Reshaping a minibinder for a Bacteroides helix-turn-helix protein

Our target is a helix-turn-helix domain protein from Bacteroides: MYMETKLSITEKEVSQAIVFLLQEVRELKEVVNGKGSVERVPIGIKEACIILQKAKPTVYKMAKNCEIPCYKQGKKLYFYKDELLGSIEKGRVIRKCN

We start from this 79-residue minibinder: SPPPSMAEVKRIARIKDRKARFRAFDRLYDRIARALDMLMRQMAAVPPGSRAFMRLKRRAQPYMRMLIRIYMELRKMAQ

Folding the sequences together gives this model.
């Protein structure tokens, strides 16, 4: 399972990441055009891996090193899509958890 | 006309009129979406992980970065 998930993420994630980005921008266009509201829904490690295009161990390492915004509730890590996208947009200058 | 570019995204971000800025982002989004749809179709036609696949992935990356920047600009507009 761990190995299969990692392989699946690396090969499928490009198309999934593209579709995700297209959908997120499309939905935000509707909000700007007055047809909805922005809702912040937390996501887990699987979705974070797709967005960041990184394997699960790499994302855990990035979170531990404060390279991406993350949150912990008990043993569970969670993230927000907008914060992860912001981190990617600033990727060349991220030095700390901030 | 030239393909979508990050310079175009940044130029649109400086348009003062909100409605004109939104319309320009909307038109650029459509052009980027068409380019990415073509690239995804090409990726589906080659073996995953192949050299051809990796070249297509690299070609998609600038468009994905443009979408992220457009997302951030639209978030500013949405408040």
């Amino acid at each position: 399972m761990y190995m299969e998930t990692k392989l699946s993420i690396t090969e499928k994630e490009v198309s999934q990441a593209i579709v995700f980005l297209l959908q997120e921008v499309r939905e935000l266009k509707e909000v700007v055009n007055g047809k909805g509201s922005v809702e912040r829904v937390p996501i887990g490690i699987k979705e974070a891996c797709i967005i960041l295009q990184k394997a699960k161990p790499t994302v855990y390492k990035m979170a531990k090193n404060c390279e991406i915004p993350c949150y912990k509730q008990g043993k569970k890590l969670y993230f927000y899509k907008d914060e992860l996208l912001g981190s990617i947009e600033k990727g060349r200058v991220i030095r700390k958890c901030n | 006309s030239p393909p979508p570019s990050m310079a175009e995204v940044k130029r649109i971000a400086r348009i003062k009129d909100r409605k004109a800025r939104f319309r320009a982002f909307d038109r650029l989004y459509d052009r980027i979406a068409r380019a990415l749809d073509m690239l995804m179709r090409q990726m589906a036609a080659v073996p995953p992980g192949s050299r051809a696949f990796m070249r297509l992935k690299r070609r998609a990356q600038p468009y994905m970065r443009m979408l992220i920047r457009i997302y951030m600009e639209l978030r500013k507009m949405a408040q």

The site runs along a target helix, from E11 to N33, with a second patch from D82 to E89. Hydrophobic residues such as I18, L21, L22, L28 and L85 lie among charged ones, and the binder meets them with its second and third helices. All the structures and binding effects you will meet are model predictions, and experiments could tell a different story.

Each round mutates the reference, our best binder so far, and is compared with it.

In round one, introducing Y29L+D30E+L67F+I68L sharply decreases predicted affinity. In the reference, the binder's Y29 hydrogen-bonds to the target's L22 backbone, while its L67 and I68 flank the target's L21. The variant has no reliable pose, so we cannot trace the damage, although leucine at 29 lacks tyrosine's hydroxyl.

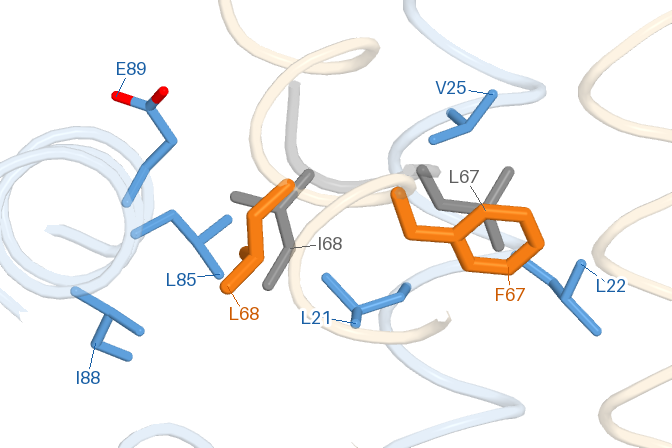
Binder mutations I68L and L67F near target L21, L22 and L85, with old side chains gray, new ones orange and target residues blue. The close-ups each come from a single predicted structure, whose polar contacts are dashed; the text goes by what most predictions agree on, which may be fewer bonds.

In round two, L67R+I68V is a large predicted loss for binding. Again the model cannot place the binder with confidence. Arginine would bring a charge against the target's L21, L22 and V25, and valine offers less bulk than isoleucine; either could be costly.

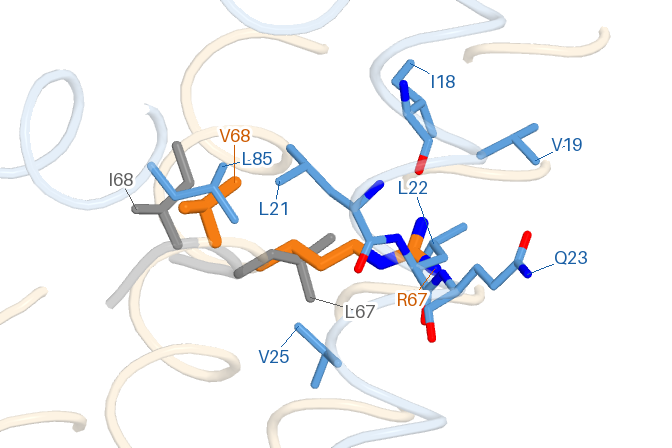
L67R and I68V, laid onto the reference pose near target L21, L22, V25 and L85.

With F22S+K57H in place in round three, predicted binding is stronger than for the reference. On the binder's third helix, histidine 57 keeps lysine's contact with the target's V14 and adds a hydrogen bond to the target's Q53. On the second, serine 22 gives up most of phenylalanine's packing on the target's K29, V32 and N33. The new bond may explain the gain, but the mutations are not tested separately. We carry both forward.

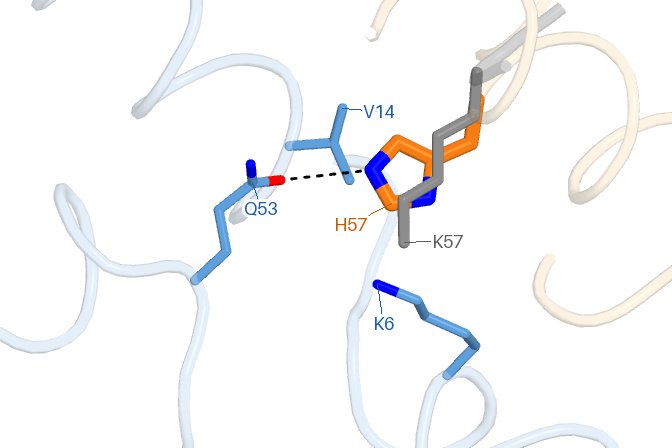
K57H beside target K6, V14 and Q53.

Here, in round four, D30N+M40Q+Q61D+P62T raises predicted binding. The binder's M40 lay against the target's S15, I18 and V19; glutamine keeps I18 and hydrogen-bonds to S15, plausibly suiting this partly polar spot. The other three positions have little or no target contact, though replacing proline might steady the third helix. Credit belongs to the set, and all four join the reference.

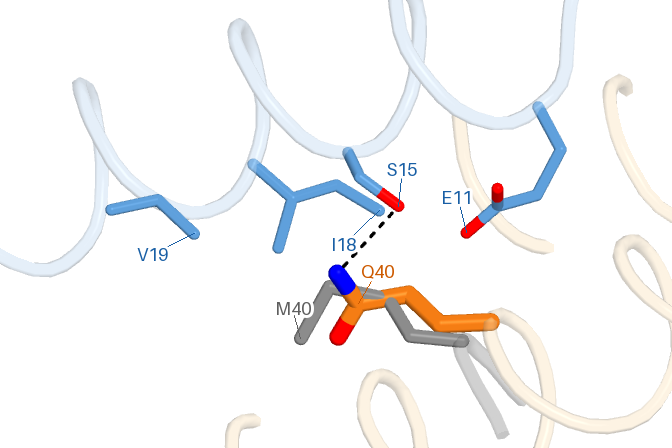
M40Q among target E11, S15, I18 and V19.

Introducing L67I+A78M in round five decreases predicted affinity. Isoleucine 67 holds the target's L21 and L22 but loses V25. Methionine 78 reaches the target's L28 and V31, which alanine did not pack against, yet the binder's L74 lets go of the target's K29 and V32. The new contacts apparently do not repay the lost ones.

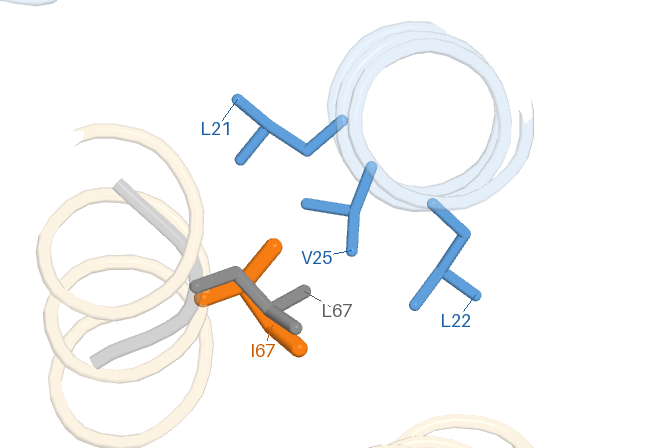
L67I against target L21, L22 and V25.

In round six, D26Q+A44E+I68M+R75K is a large loss for modelled binding. Glutamine 26 trades a salt bridge with the target's K29 for a hydrogen bond, and glutamate 44 loses alanine's packing on the target's E11. Methionine 68 loses the target's L85, while lysine 75 keeps the salt bridge to the target's D82 but drops L28. Several small costs may add up.

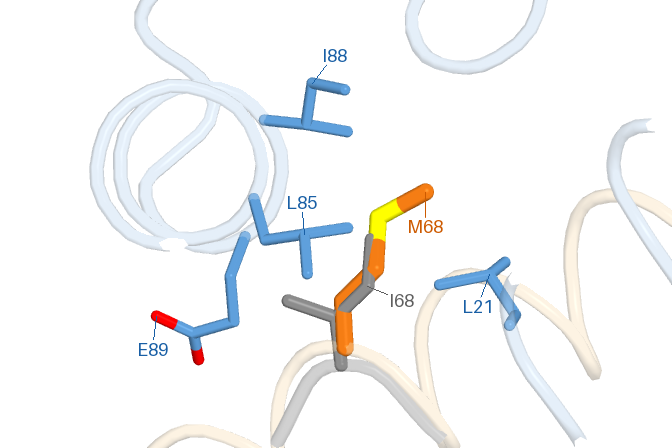
I68M with target L21, L85, I88 and E89.

With A33L+Y71E in round seven, predicted binding is far weaker, and no dependable pose emerges. The binder's A33 only grazed the target's L22, whereas its Y71 spanned the target's E24, L28, D82 and L85. Glutamate there would replace a broad ring with a negative charge near two others, a likely source of repulsion.

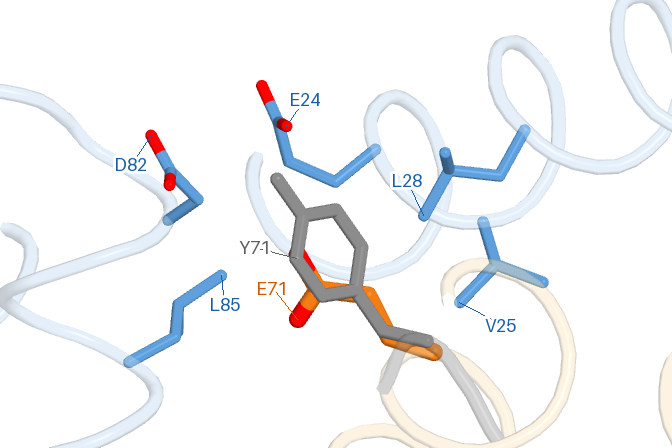
Y71E near target E24, L28, D82 and L85.

In round eight, A33W+Q40D+M72H+L74V greatly lowers predicted binding. The binder's M72 rested on the target's L85 and E89, and its L74 on the target's L28, K29 and V32. Smaller or more polar replacements might weaken that packing, but the variant's placement is too uncertain to tell.

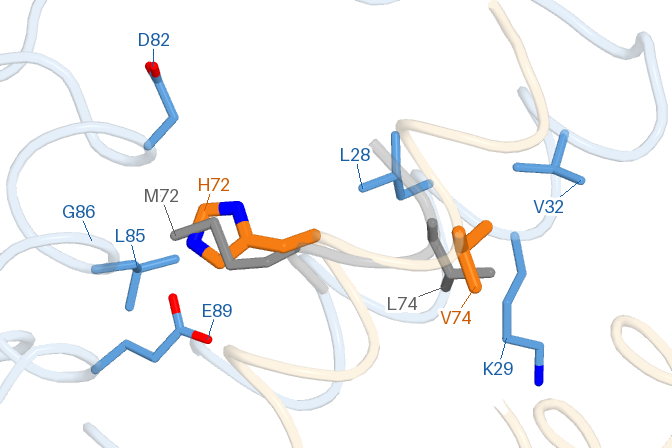
L74V and M72H, laid onto the reference pose near target L28, K29, V32, L85 and E89.

Introducing Y29R+R75G in round nine cuts predicted affinity sharply, leaving no trustworthy pose. The binder's Y29 hydrogen-bonded to the target's R26 as well as the L22 backbone; arginine would put like charges together. Glycine 75, meanwhile, has no side chain to pair with the target's D82.

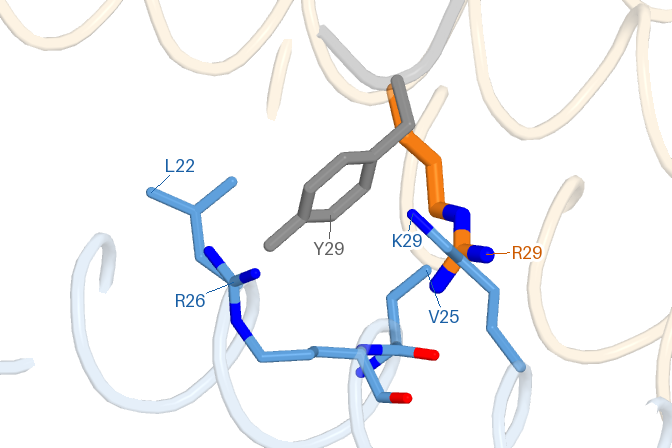
Y29R, laid onto the reference pose near target L22, V25, R26 and K29.

In round ten, D26E+A78E is a predicted loss for binding. Glutamate 26 has aspartate's charge, yet loses the salt bridge and hardly meets the target's K29, suggesting that length matters too. Glutamate 78 gains packing on the target's V31, a hydrophobic partner with little to offer its charge.

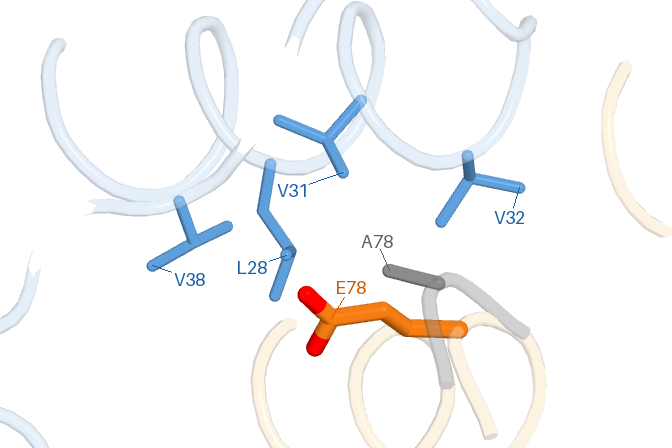
A78E near target L28, V31, V32 and V38.

With R18W+Q40N+M64V+R75K in round eleven, binding is expected to be much weaker. Tryptophan 18 packs on the target's V32 but loses arginine's hydrogen bond to its backbone. The shorter asparagine 40 touches the target's S15 without bonding to it. Valine 64 keeps the target's L21 but not A17 or I18, and lysine 75 again misses L28. Insufficient reach may be a common thread at these last three positions.

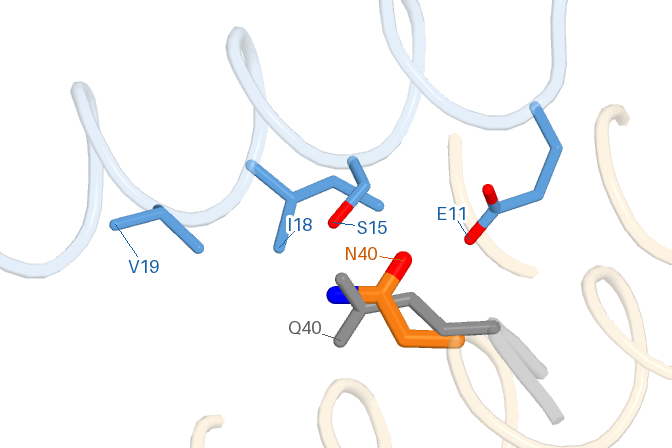
Q40N among target E11, S15, I18 and V19.

Here, in round twelve, L36M+A44V+F53L+Y71R lowers predicted binding by a wide margin. Arginine 71 retains the target's L28 and D82 but loses E24 and L85. Leucine 53 gives up phenylalanine's contacts with the target's I9 and T10, and valine 44 leaves E11, while methionine 36 still covers I18. Losing two aromatic surfaces is a plausible cause.

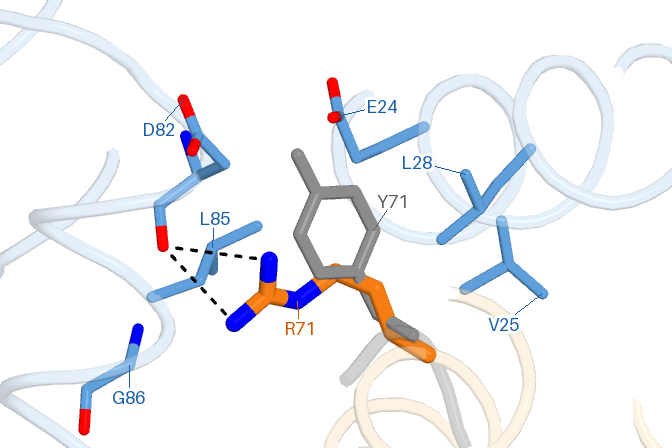
Y71R near target E24, L28, D82 and L85.

Introducing L67M+M72E in round thirteen decreases modelled affinity. Methionine 67 keeps all of leucine's partners. Glutamate 72, however, loses methionine's packing on the target's L85 and E89. An acid probably fits this acidic neighborhood poorly, though we cannot clear position 67.

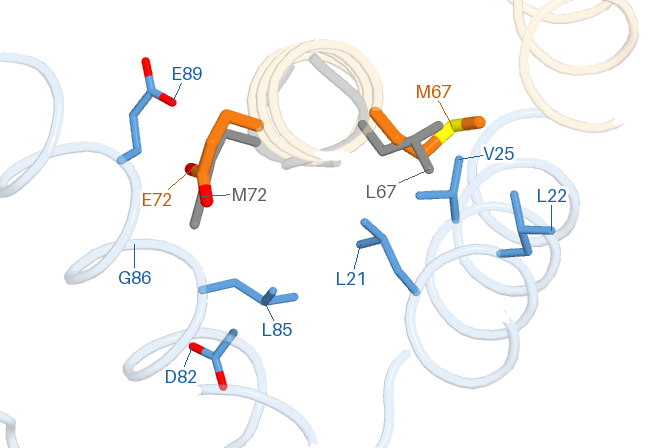
L67M and M72E, with target L21, L22, V25, D82, L85 and E89.

In round fourteen, Q40M+Y71W is a large predicted loss. Restoring methionine 40 removes the hydrogen bond to the target's S15. Tryptophan 71 keeps tyrosine's partners and adds the target's V25, but the binder's R75 loses the target's L28. The bigger ring may crowd its neighbor, although the contacts hardly explain so steep a fall.

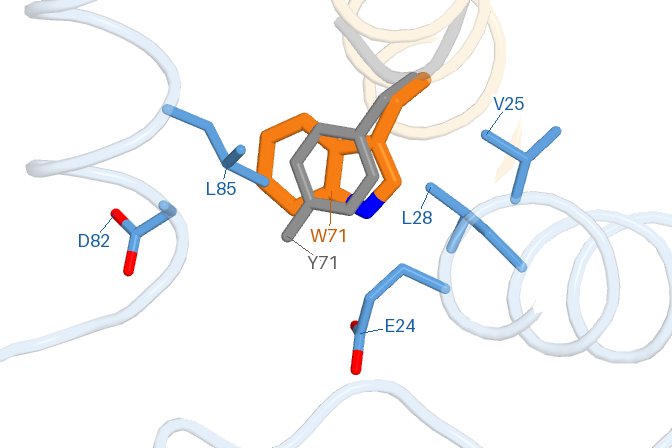
Y71W against target E24, V25, L28, D82 and L85.

With L36W+M43F+F53Y+I68L in round fifteen, predicted binding is far weaker than for the reference. Tryptophan 36 spreads from the target's I18 onto S15 and L22, but phenylalanine 43 loses the target's V14, tyrosine 53 loses I9 and T10, and leucine 68 loses E89. The binder shifts, perhaps pushed by the added bulk, and its Y29 no longer bonds to the target's L22 backbone.

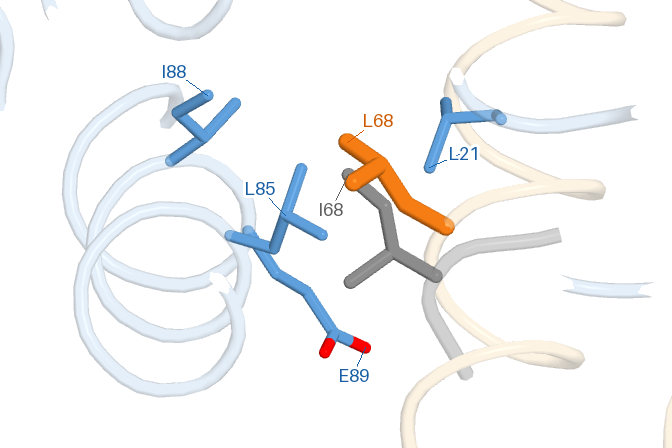
I68L with target L21, L85, I88 and E89.

In round sixteen, Q40R+D61Q+I68T+M77W lowers expected binding steeply. Positions 40, 61 and 77 keep their previous target contacts. Threonine 68, smaller and more polar than isoleucine, loses the target's L21 and I88, making it the likeliest suspect.

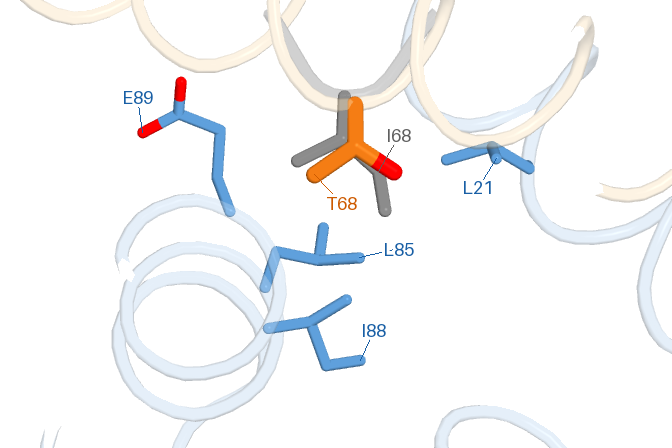
I68T near target L21, L85, I88 and E89.

Introducing D26Y+A44V+R65E+I68F in round seventeen greatly decreases predicted affinity. Tyrosine 26 packs on the target's K29 but cannot form the salt bridge. Valine 44 still meets the target's E11, and position 65 stays out of contact. Phenylalanine 68 keeps isoleucine's partners, yet the binder's M72 and R75 lose the target's L85 and L28 respectively, hinting at a poor fit.

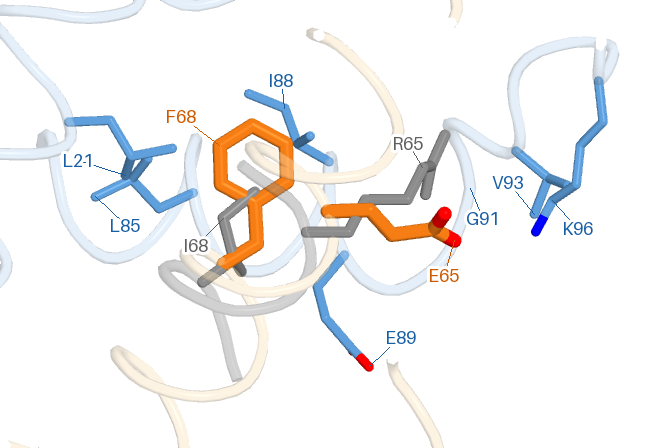
I68F and R65E near target L21, L85, I88, E89 and K96.

In round eighteen, Q40E+M64E+M77H+A78L is a large loss for predicted binding. Glutamate 64 loses the target's A17 but gains a hydrogen bond to Q53 and a salt bridge to R95. Glutamate 40 still bonds to the target's S15, but leaves I18 and sits near the like-charged E11. Histidine 77 loses the target's V32, while leucine 78 packs on L28, V32 and V38. Placing acids against a largely hydrophobic helix may cost more than the new contacts return.

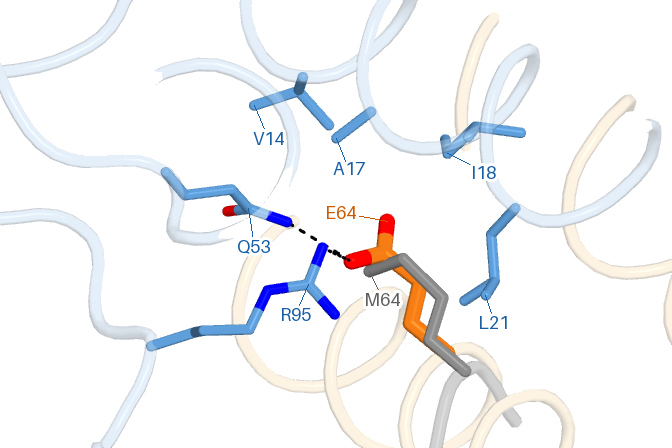
M64E near target A17, I18, L21, Q53 and R95.

Our best design is therefore the one from round four, carrying F22S+D30N+M40Q+K57H+Q61D+P62T. It has a confidently modelled interface and is predicted to bind far better than the start: SPPPSMAEVKRIARIKDRKARSRAFDRLYNRIARALDMLQRQMAAVPPGSRAFMRLHRRADTYMRMLIRIYMELRKMAQ

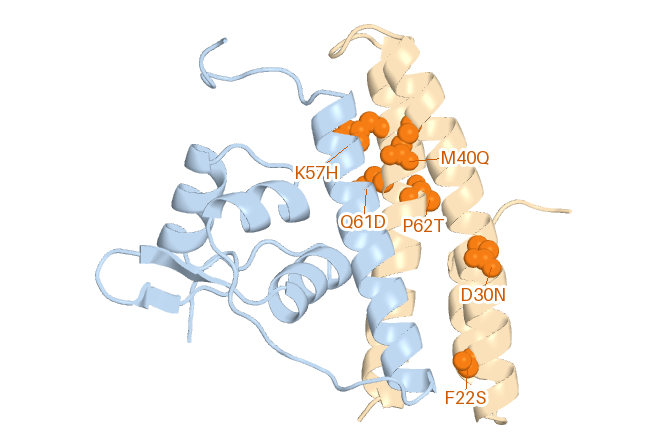
The final complex, with the target pale blue, the binder pale orange and side chains that differ from the start as orange spheres.

So what does this target want? Because mutations came in groups, these preferences are inferences. The predictions favor a closely fitted hydrophobic core, with the binder's L36, M64, L67, I68, M72 and L74 covering the target's I18, L21, L22, V25, L28 and L85. They favor aromatics on the binder at Y29, Y71 and F53. Around these, they favor polar side chains of the right length: binder D26 for target K29, binder R75 for target D82, binder Q40 for target S15 and binder H57 for target Q53.

They disfavor charges in the core, acids beside the target's acidic residues, and bulk added merely to touch more surface. Be wary even of conservative swaps at binder positions 26, 67, 68, 71 and 75, since every variant that changes one of them is predicted to bind more weakly.